# Swapping residues in a nanobody against an ASCH domain protein

The target was an ASCH domain protein from Clostridia: MLHEMSLFSGPFEQIKSGGKTIEVRLNDSKRQKVHPGDVIRFFKLPERREILLVRVVGRCEFASFAELYATAPPAAFGGTSAEQLLAETYEIYTPEQERQYGALGLQITLLPPA

The starting nanobody, numbered sequentially along its chain: QVQLVESGGGLVQAGGSLRLSCAASGSTSSILFLGWYRQAPGKERELVAAINTFTGYTYYADSVKGRFTISRDNAKNTVYLQMNSLKPEDTAVYYCAAKNIYMRDNYWGQGTQVTVSS

In silico complex, binder last:
């Protein structure tokens, strides 16, 4: 199954280079549909002209983003520390959303260009 | 089902050391990480240290880096927290936690009290 999502330029380039191997999202209704074996097309913000294709190779749900960021080195998430990653996450999602939906980690591998 | 049993808590003077143990039993093959949380009175439970059982990666909260060490006995499903240079601020109930890769919520132990006197 194909899913479409947007990424800020930093995370986008980190996936492209192979440094970021885990995508982090709120486990909202759209993300609950993403399963291992599925493909994600990422659009680079703000222009949405550049794309990346990735395959989802793993999926794990967490009660909180703090727990998720404790599972792997910060570089795997595209960050420099768990604290920096968590602060950036809360610029996007609220603690109320985190409590309602939980955090989602998607292990990804880069696919060749189409 | 996973059962977690903590031990090693107690009263210690500031600057002292304690070693906490957590034995995990039951259906442990899918455990992603084992870790320690703590909760002081009137505060939220916080993650202190964890070890990823698949990769060996260790995490520490900034407040305990350099003072606490998490380790695991691979032959036993037991995790340890060596707590050195203890401060009164470390006083809390410490909980062992286990995260299953298939479940959102952790398994929790009953907790062990650590009290650091000034």
């Amino acid at each position: 199954m194909l899913h479409e999502m947007s990424l800020f330029s930093g995370p986008f380039e980190q996936i492209k280079s192979g440094g970021k191997t885990i995508e982090v999202r709120l486990n909202d209704s759209k993300r609950q549909k993403v399963h291992p074996g599925d493909v994600i097309r990422f659009f680079k913000l703000p222009e949405r002209r550049e794309i990346l294709l990735v395959r989802v190779v793993g999926r794990c749900e967490f009660a909180s983003f703090a727990e998720l960021y404790a599972t792997a080195p910060p570089a795997a998430f595209g960050g420099t520390s768990a604290e920096q990653l968590l602060a950036e996450t809360y610029e996007i999602y609220t603690p109320e959303q985190e409590r309602q939906y939980g955090a989602l980690g998607l292990q990804i591998t880069l696919l060749p260009p189409a | 089902q996973v059962q977690l049993v903590e031990s090693g808590g107690g009263l210690v003077q500031a600057g002292g050391s304690l070693r906490l143990s957590c034995a995990a039993s039951g259906s442990t093959s899918s455990i992603l990480f084992l870790g320690w949380y703590r909760q002081a009175p009137g505060k939220e439970r916080e993650l202190v240290a964890a070890i990823n059982t698949f990769t060996g990666y260790t995490y520490y909260a900034d407040s305990v880096k350099g003072r606490f060490t998490i380790s695991r006995d691979n032959a036993k499903n037991t995790v340890y927290l060596q707590m050195n240079s203890l401060k009164p601020e470390d006083t809390a109930v410490y909980y062992c936690a286990a995260k299953n890769i298939y479940m959102r919520d952790n398994y929790w132990g009953q907790g062990t009290q650590v009290t650091v006197s000034s």

All structures and binding outcomes described here are computational predictions, and none was measured.

## 1. K99V/R104F

With K99V/R104F in CDR3, the nanobody scored far below the starting design. Its K99 had hydrogen-bonded to the backbone of target E61 and lain against F62. Its R104 had rested on target F62 and A63 and bonded to the backbone of target R99. Valine and phenylalanine side chains cannot form such bonds, which may explain why the model found no reliable pose, though the two effects could not be separated.

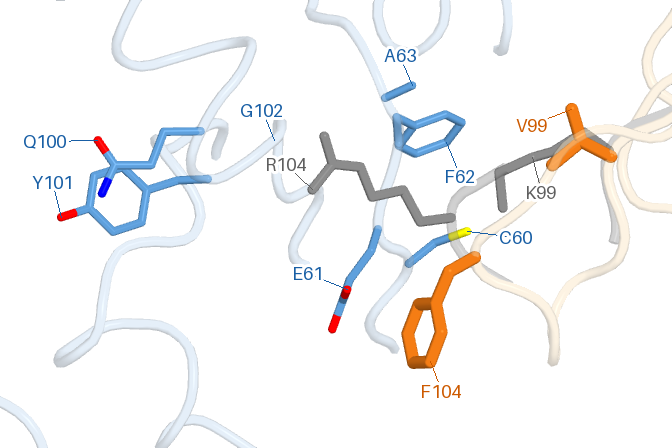
K99V/R104F laid onto the earlier pose near target E61, F62 and A63, with old side chains gray, new ones orange and target residues blue. In every panel, a dashed line is a polar contact in that particular model; a bond that most other predictions lack is treated as absent in the text.

## 2. F33L/N106S

F33L/N106S was strongly disfavored by the calculation relative to the start. F33, in CDR1, had leaned on target T71, while N106, in CDR3, had hydrogen-bonded to target E67. Both replacements were smaller, and the complex became too uncertain to show which mattered.

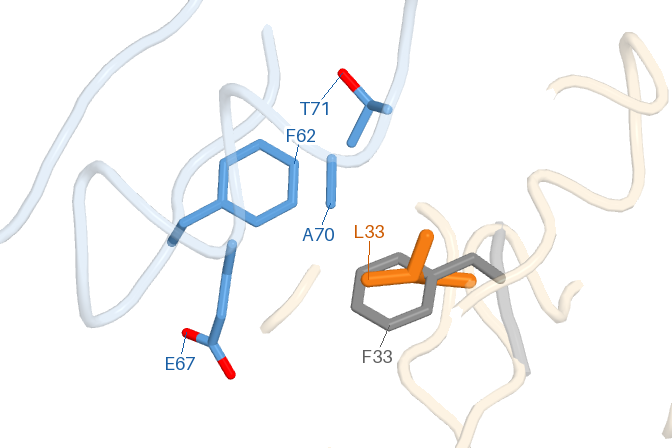
F33L near target F62, E67, A70 and T71.

## 3. N106S

N106S alone was also predicted to bind far worse than the start, with no dependable pose. Serine can donate a hydrogen bond, but it is shorter than asparagine and may not have reached the carboxylate of target E67. This swap was enough to account for the result of design 2, leaving the effect of F33L open.

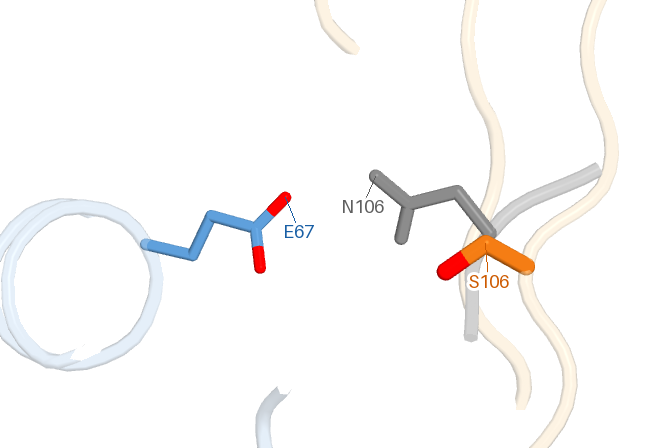
N106S laid onto the earlier pose beside target E67.

## 4. N52T

The CDR2 swap N52T scored below the start. Asparagine had hydrogen-bonded to the backbone of target T71, whereas the shorter, branched threonine only rested against that residue. Binder R104 also lost its contact with target F62. Simple contact with T71 was apparently a poor substitute for a well-placed amide.

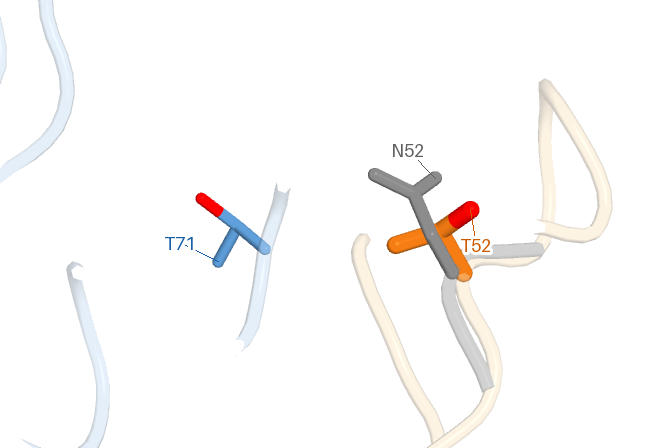
N52T beside target T71.

## 5. Y57S/Y59E

The calculation heavily disfavored Y57S/Y59E against the start. These CDR2 tyrosines had covered a largely nonpolar stretch of the target, Y57 over T71, A72 and P73, and Y59 over A70. Serine offered much less surface, and glutamate brought a negative charge toward an already acidic face. Either could have left the model unable to settle on a pose.

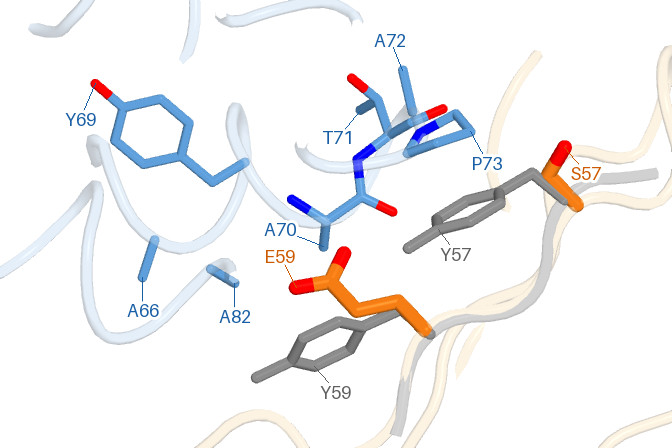
Y57S/Y59E laid onto the earlier pose near target A70, T71, A72 and P73.

## 6. R104N

R104N scored far below the start, and the nanobody could not be placed with confidence. Arginine's long side chain had allowed it to lie along target F62 and A63 while bonding to the backbone of target R99. Asparagine is also polar, but was probably too short to do both jobs.

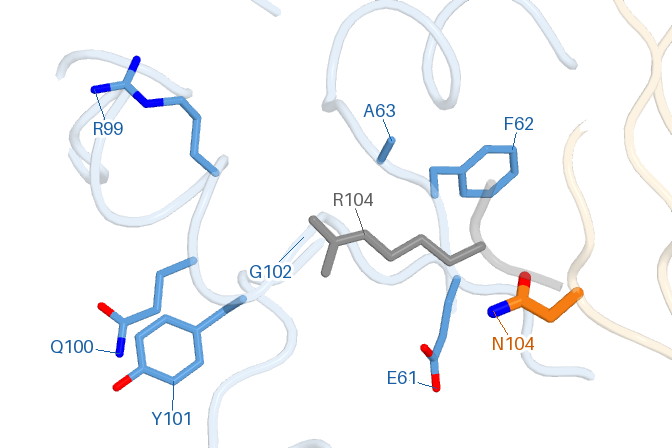
R104N laid onto the earlier pose near target F62, A63 and R99.

## 7. Y59F/N106F

Predicted binding was far worse for Y59F/N106F than for the start, and no trustworthy pose emerged. Y59F kept the ring that had covered target A70 and removed only its hydroxyl. N106F put a bulky, nonpolar ring in place of a hydrogen-bond partner for target E67. Design 3 made the second swap the likelier cause, without clearing the first.

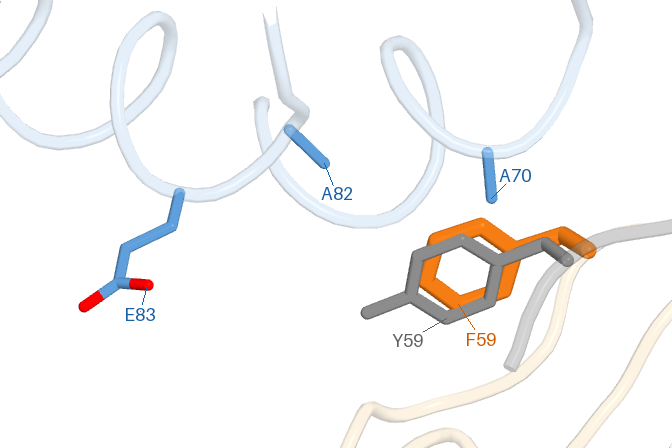
Y59F near target A70, A82 and E83.

## 8. R104H

R104H was strongly disfavored compared with the start, again leaving the pose unresolved. Histidine can donate hydrogen bonds, but it is shorter than arginine and usually neutral. It presumably could not stretch from target F62 and A63 to the backbone of target R99.

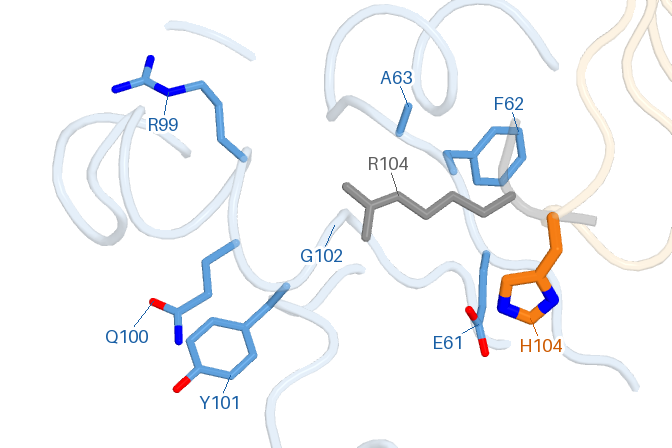
R104H laid onto the earlier pose near target F62, A63 and R99.

## 9. S30N/N100P

S30N/N100P scored above the start and became the current lead. Neither binder position, 30 in CDR1 or 100 in CDR3, touched the target consistently before or after, so their contacts did not explain the gain. Proline restricts the backbone and might have steadied CDR3 in a suitable shape, but neither swap was tested alone. Both were carried forward.

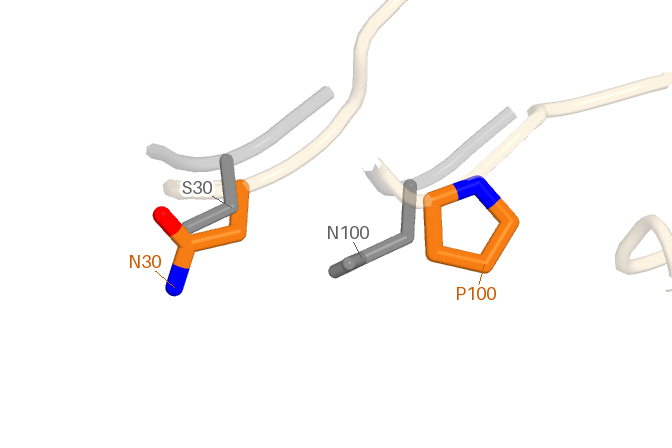
S30N/N100P, with no target residue close enough to be drawn.

## 10. R104H

Made this time on the current lead, R104H was predicted to bind far worse than that lead. There, R104 lay against target F62 and A63, shared a backbone-to-backbone hydrogen bond with A63, and bonded to the backbones of target R99 and Y101. Histidine still touched F62 and A63 and bonded to the A63 backbone, but the links to R99 and Y101 were gone. This supported the idea that arginine's reach mattered.

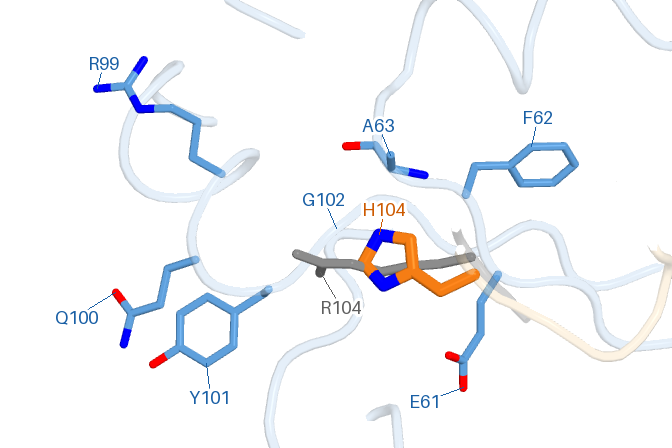
R104H near target F62, A63, R99 and Y101.

## 11. D105F

D105F, in CDR3, scored below the current lead. The aspartate had only grazed target A63, and phenylalanine found no lasting contact. Binder Y57 gained a contact with target A70, but R104 lost its hydrogen bond to the backbone of target R99. D105 may therefore have helped indirectly, by holding its arginine neighbor in position.

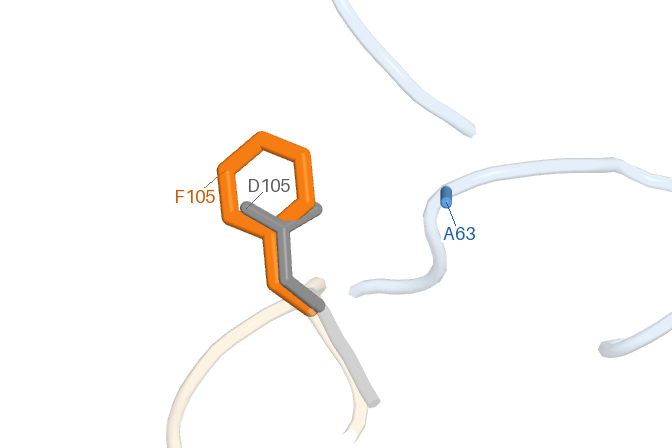
D105F beside target A63.

## 12. F33E/Y59F

F33E/Y59F was heavily disfavored against the current lead and yielded no reliable pose. In the lead, F33 rested on target E67 and T71, so a glutamate there would have faced a like charge. That repulsion was a plausible cause, although the hydroxyl lost from Y59, which sat over target A70, could also have contributed.

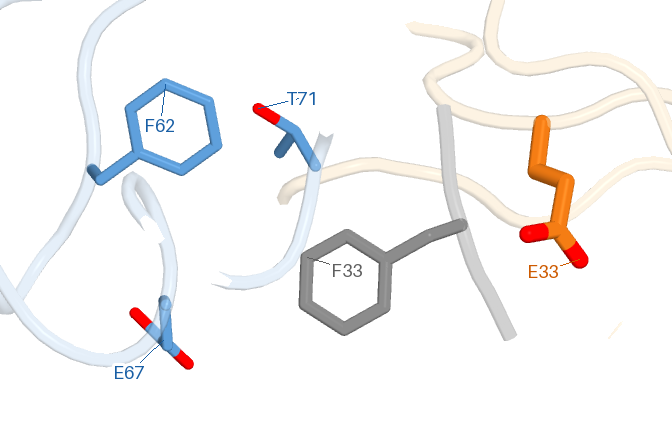
F33E near target F62, E67 and T71.

## 13. R104A

R104A scored far below the current lead. Alanine touched target E61 and F62, but the hydrogen bonds to A63, R99 and Y101 all disappeared. Even the backbone-to-backbone bond with A63 went, suggesting that the arginine side chain had helped seat the loop itself. Like asparagine and histidine, alanine lacked arginine's length and dependable positive charge.

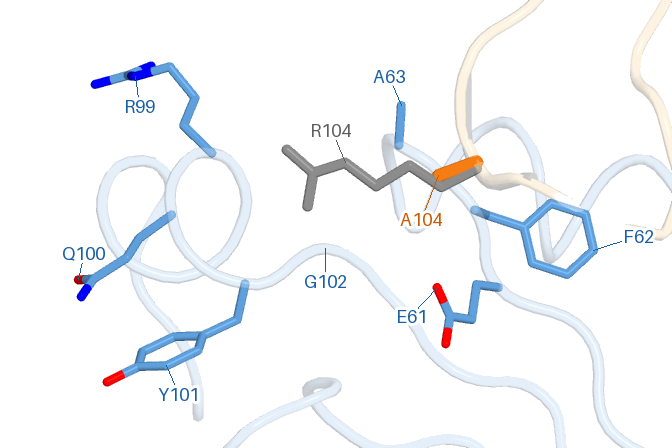
R104A near target E61, F62, A63, R99 and Y101.

## 14. F33L

F33L on its own was predicted to bind better than the current lead, and replaced it. Leucine kept phenylalanine's contacts with target E67 and T71. Elsewhere, binder Y57 gained contact with target A70 and binder K99 with target E67, while R104 no longer pressed against A63. A smaller side chain that was still hydrophobic may have let its neighbors settle closer to the target helix. The same swap had appeared in design 2, where N106S could have masked any benefit.

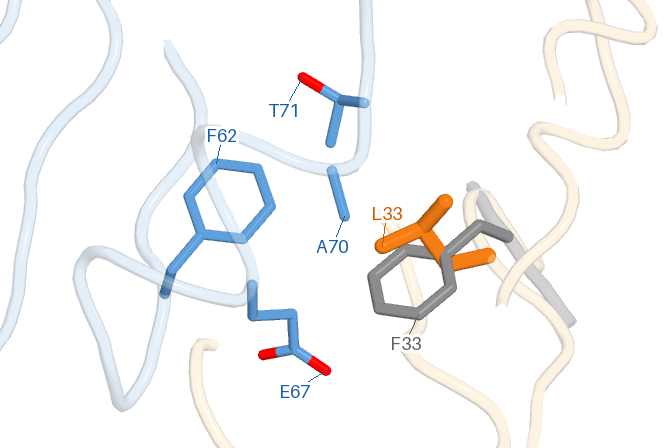
F33L near target F62, E67, A70 and T71.

## 15. L33E

The calculation strongly disfavored L33E relative to the new lead, and the nanobody's placement became uncertain. Leucine had offered a nonpolar surface to target E67 and T71. Glutamate would have had to shed water and sit beside the negative charge of E67. Tested alone, it strengthened the explanation proposed for design 12.

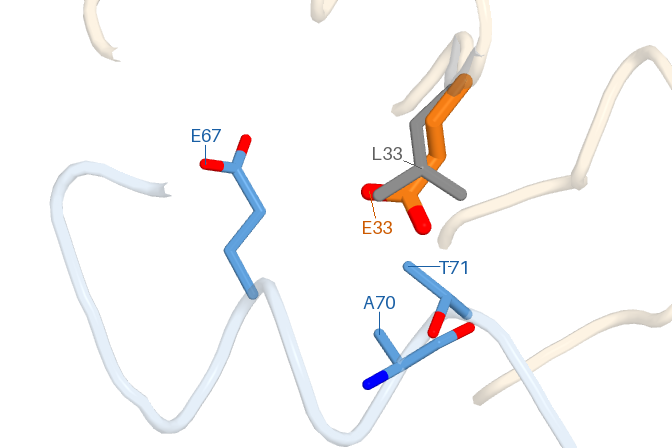
L33E laid onto the earlier pose near target E67, A70 and T71.

## 16. L33H

L33H scored far below the current lead. Histidine touched target A70 and T71 and even formed a hydrogen bond to the A70 backbone, but it gave up leucine's contact with E67. The new bond apparently did not repay that loss and the cost of burying a polar ring. An added hydrogen bond was no guarantee of a better design.

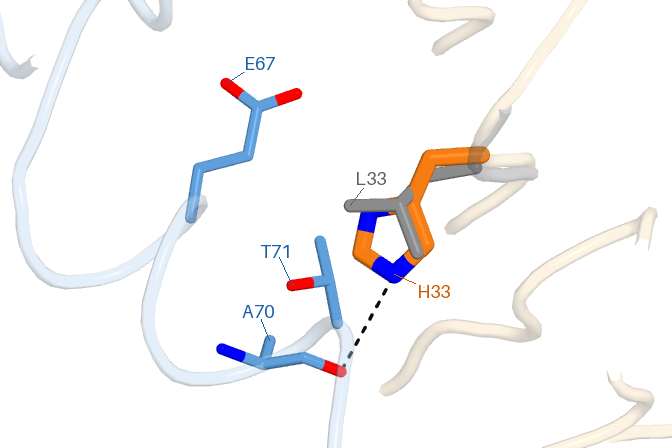
L33H near target E67, A70 and T71.

## 17. L33G/K99E

L33G/K99E was predicted to bind far worse than the current lead, with no convincing pose. Glycine removed the side chain that had covered target E67 and T71. Binder K99 had bonded to the backbone of target E61 and lain against F62 and E67, so glutamate both removed a hydrogen-bond donor and reversed the charge near acidic residues. Either swap might have been enough.

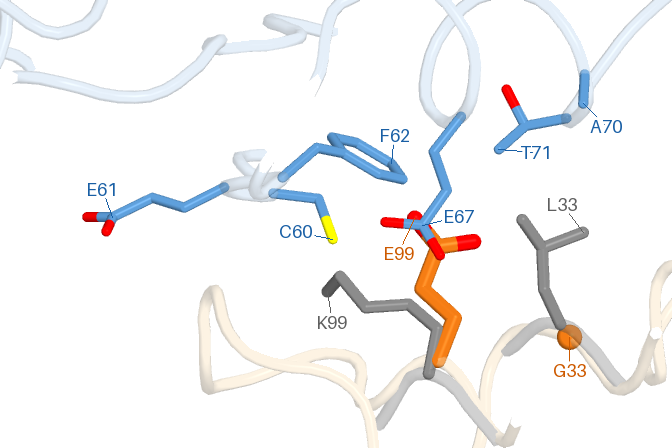
L33G/K99E laid onto the earlier pose near target E61, F62, E67 and T71.

## 18. L33F/F54Y

L33F/F54Y scored below the current lead. The restored phenylalanine still met target E67 and T71, but binder K99 lost the E67 contact it had gained in design 14. Position 54, in CDR2, had no consistent target contact with either side chain. The result fitted a preference for leucine at 33, though an effect of F54Y could not be excluded.

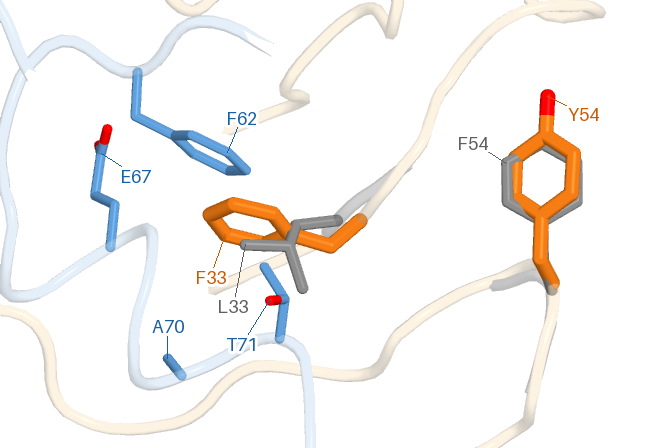
L33F/F54Y, with target F62, E67, A70 and T71 drawn.

## The final design and what the target wants

The best overall was design 14, carrying S30N/F33L/N100P. It scored far above the start and had a confidently predicted interface.

Its sequence: QVQLVESGGGLVQAGGSLRLSCAASGSTSNILLLGWYRQAPGKERELVAAINTFTGYTYYADSVKGRFTISRDNAKNTVYLQMNSLKPEDTAVYYCAAKPIYMRDNYWGQGTQVTVSS

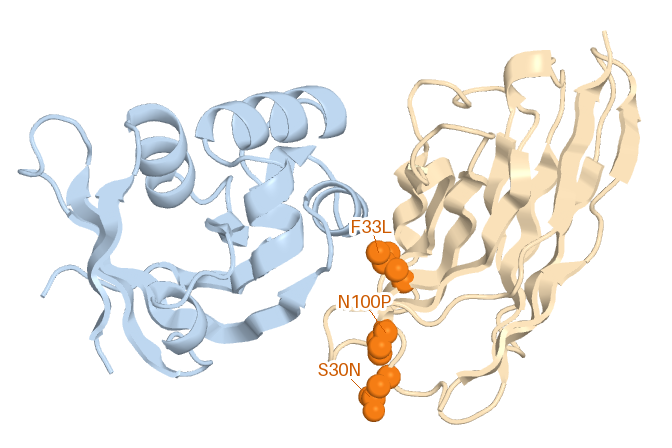
The whole final complex, with the target pale blue, the binder pale orange and the side chains that differ from the start as orange spheres.

The predictions favored a binder that combined long, positive side chains with well-placed hydrogen-bond donors in CDR3. Arginine at 104 lay against target E61 and F62 and bonded to the backbones of target A63, R99 and Y101, and every replacement tried was strongly disfavored. Asparagine at 106 bonded to target E67, as did framework Y37, which was never varied. Lysine at 99 bonded to the E61 backbone and touched F62 and E67, although it was only ever replaced alongside another swap.

Along the target helix and the following loop, the predictions favored mostly nonpolar cover. Leucine was the best residue tried at binder position 33, against E67 and T71, with phenylalanine next. Binder Y57 spanned target A70 to P73 and Y59 covered A70 and A82, though neither was changed alone. Asparagine at 52, bonded to the T71 backbone, was preferred to threonine. Binder L32 on target F62 went untested, as did binder D62, which sat near the like charge of target E83.

With little or no direct contact, N30 and P100 were favored as a pair, and D105 was preferred to phenylalanine. The calculations argued against shortening R104, replacing N106 with serine, putting an acidic or polar side chain at 33, and giving up the hydrogen bonds to the target's backbone.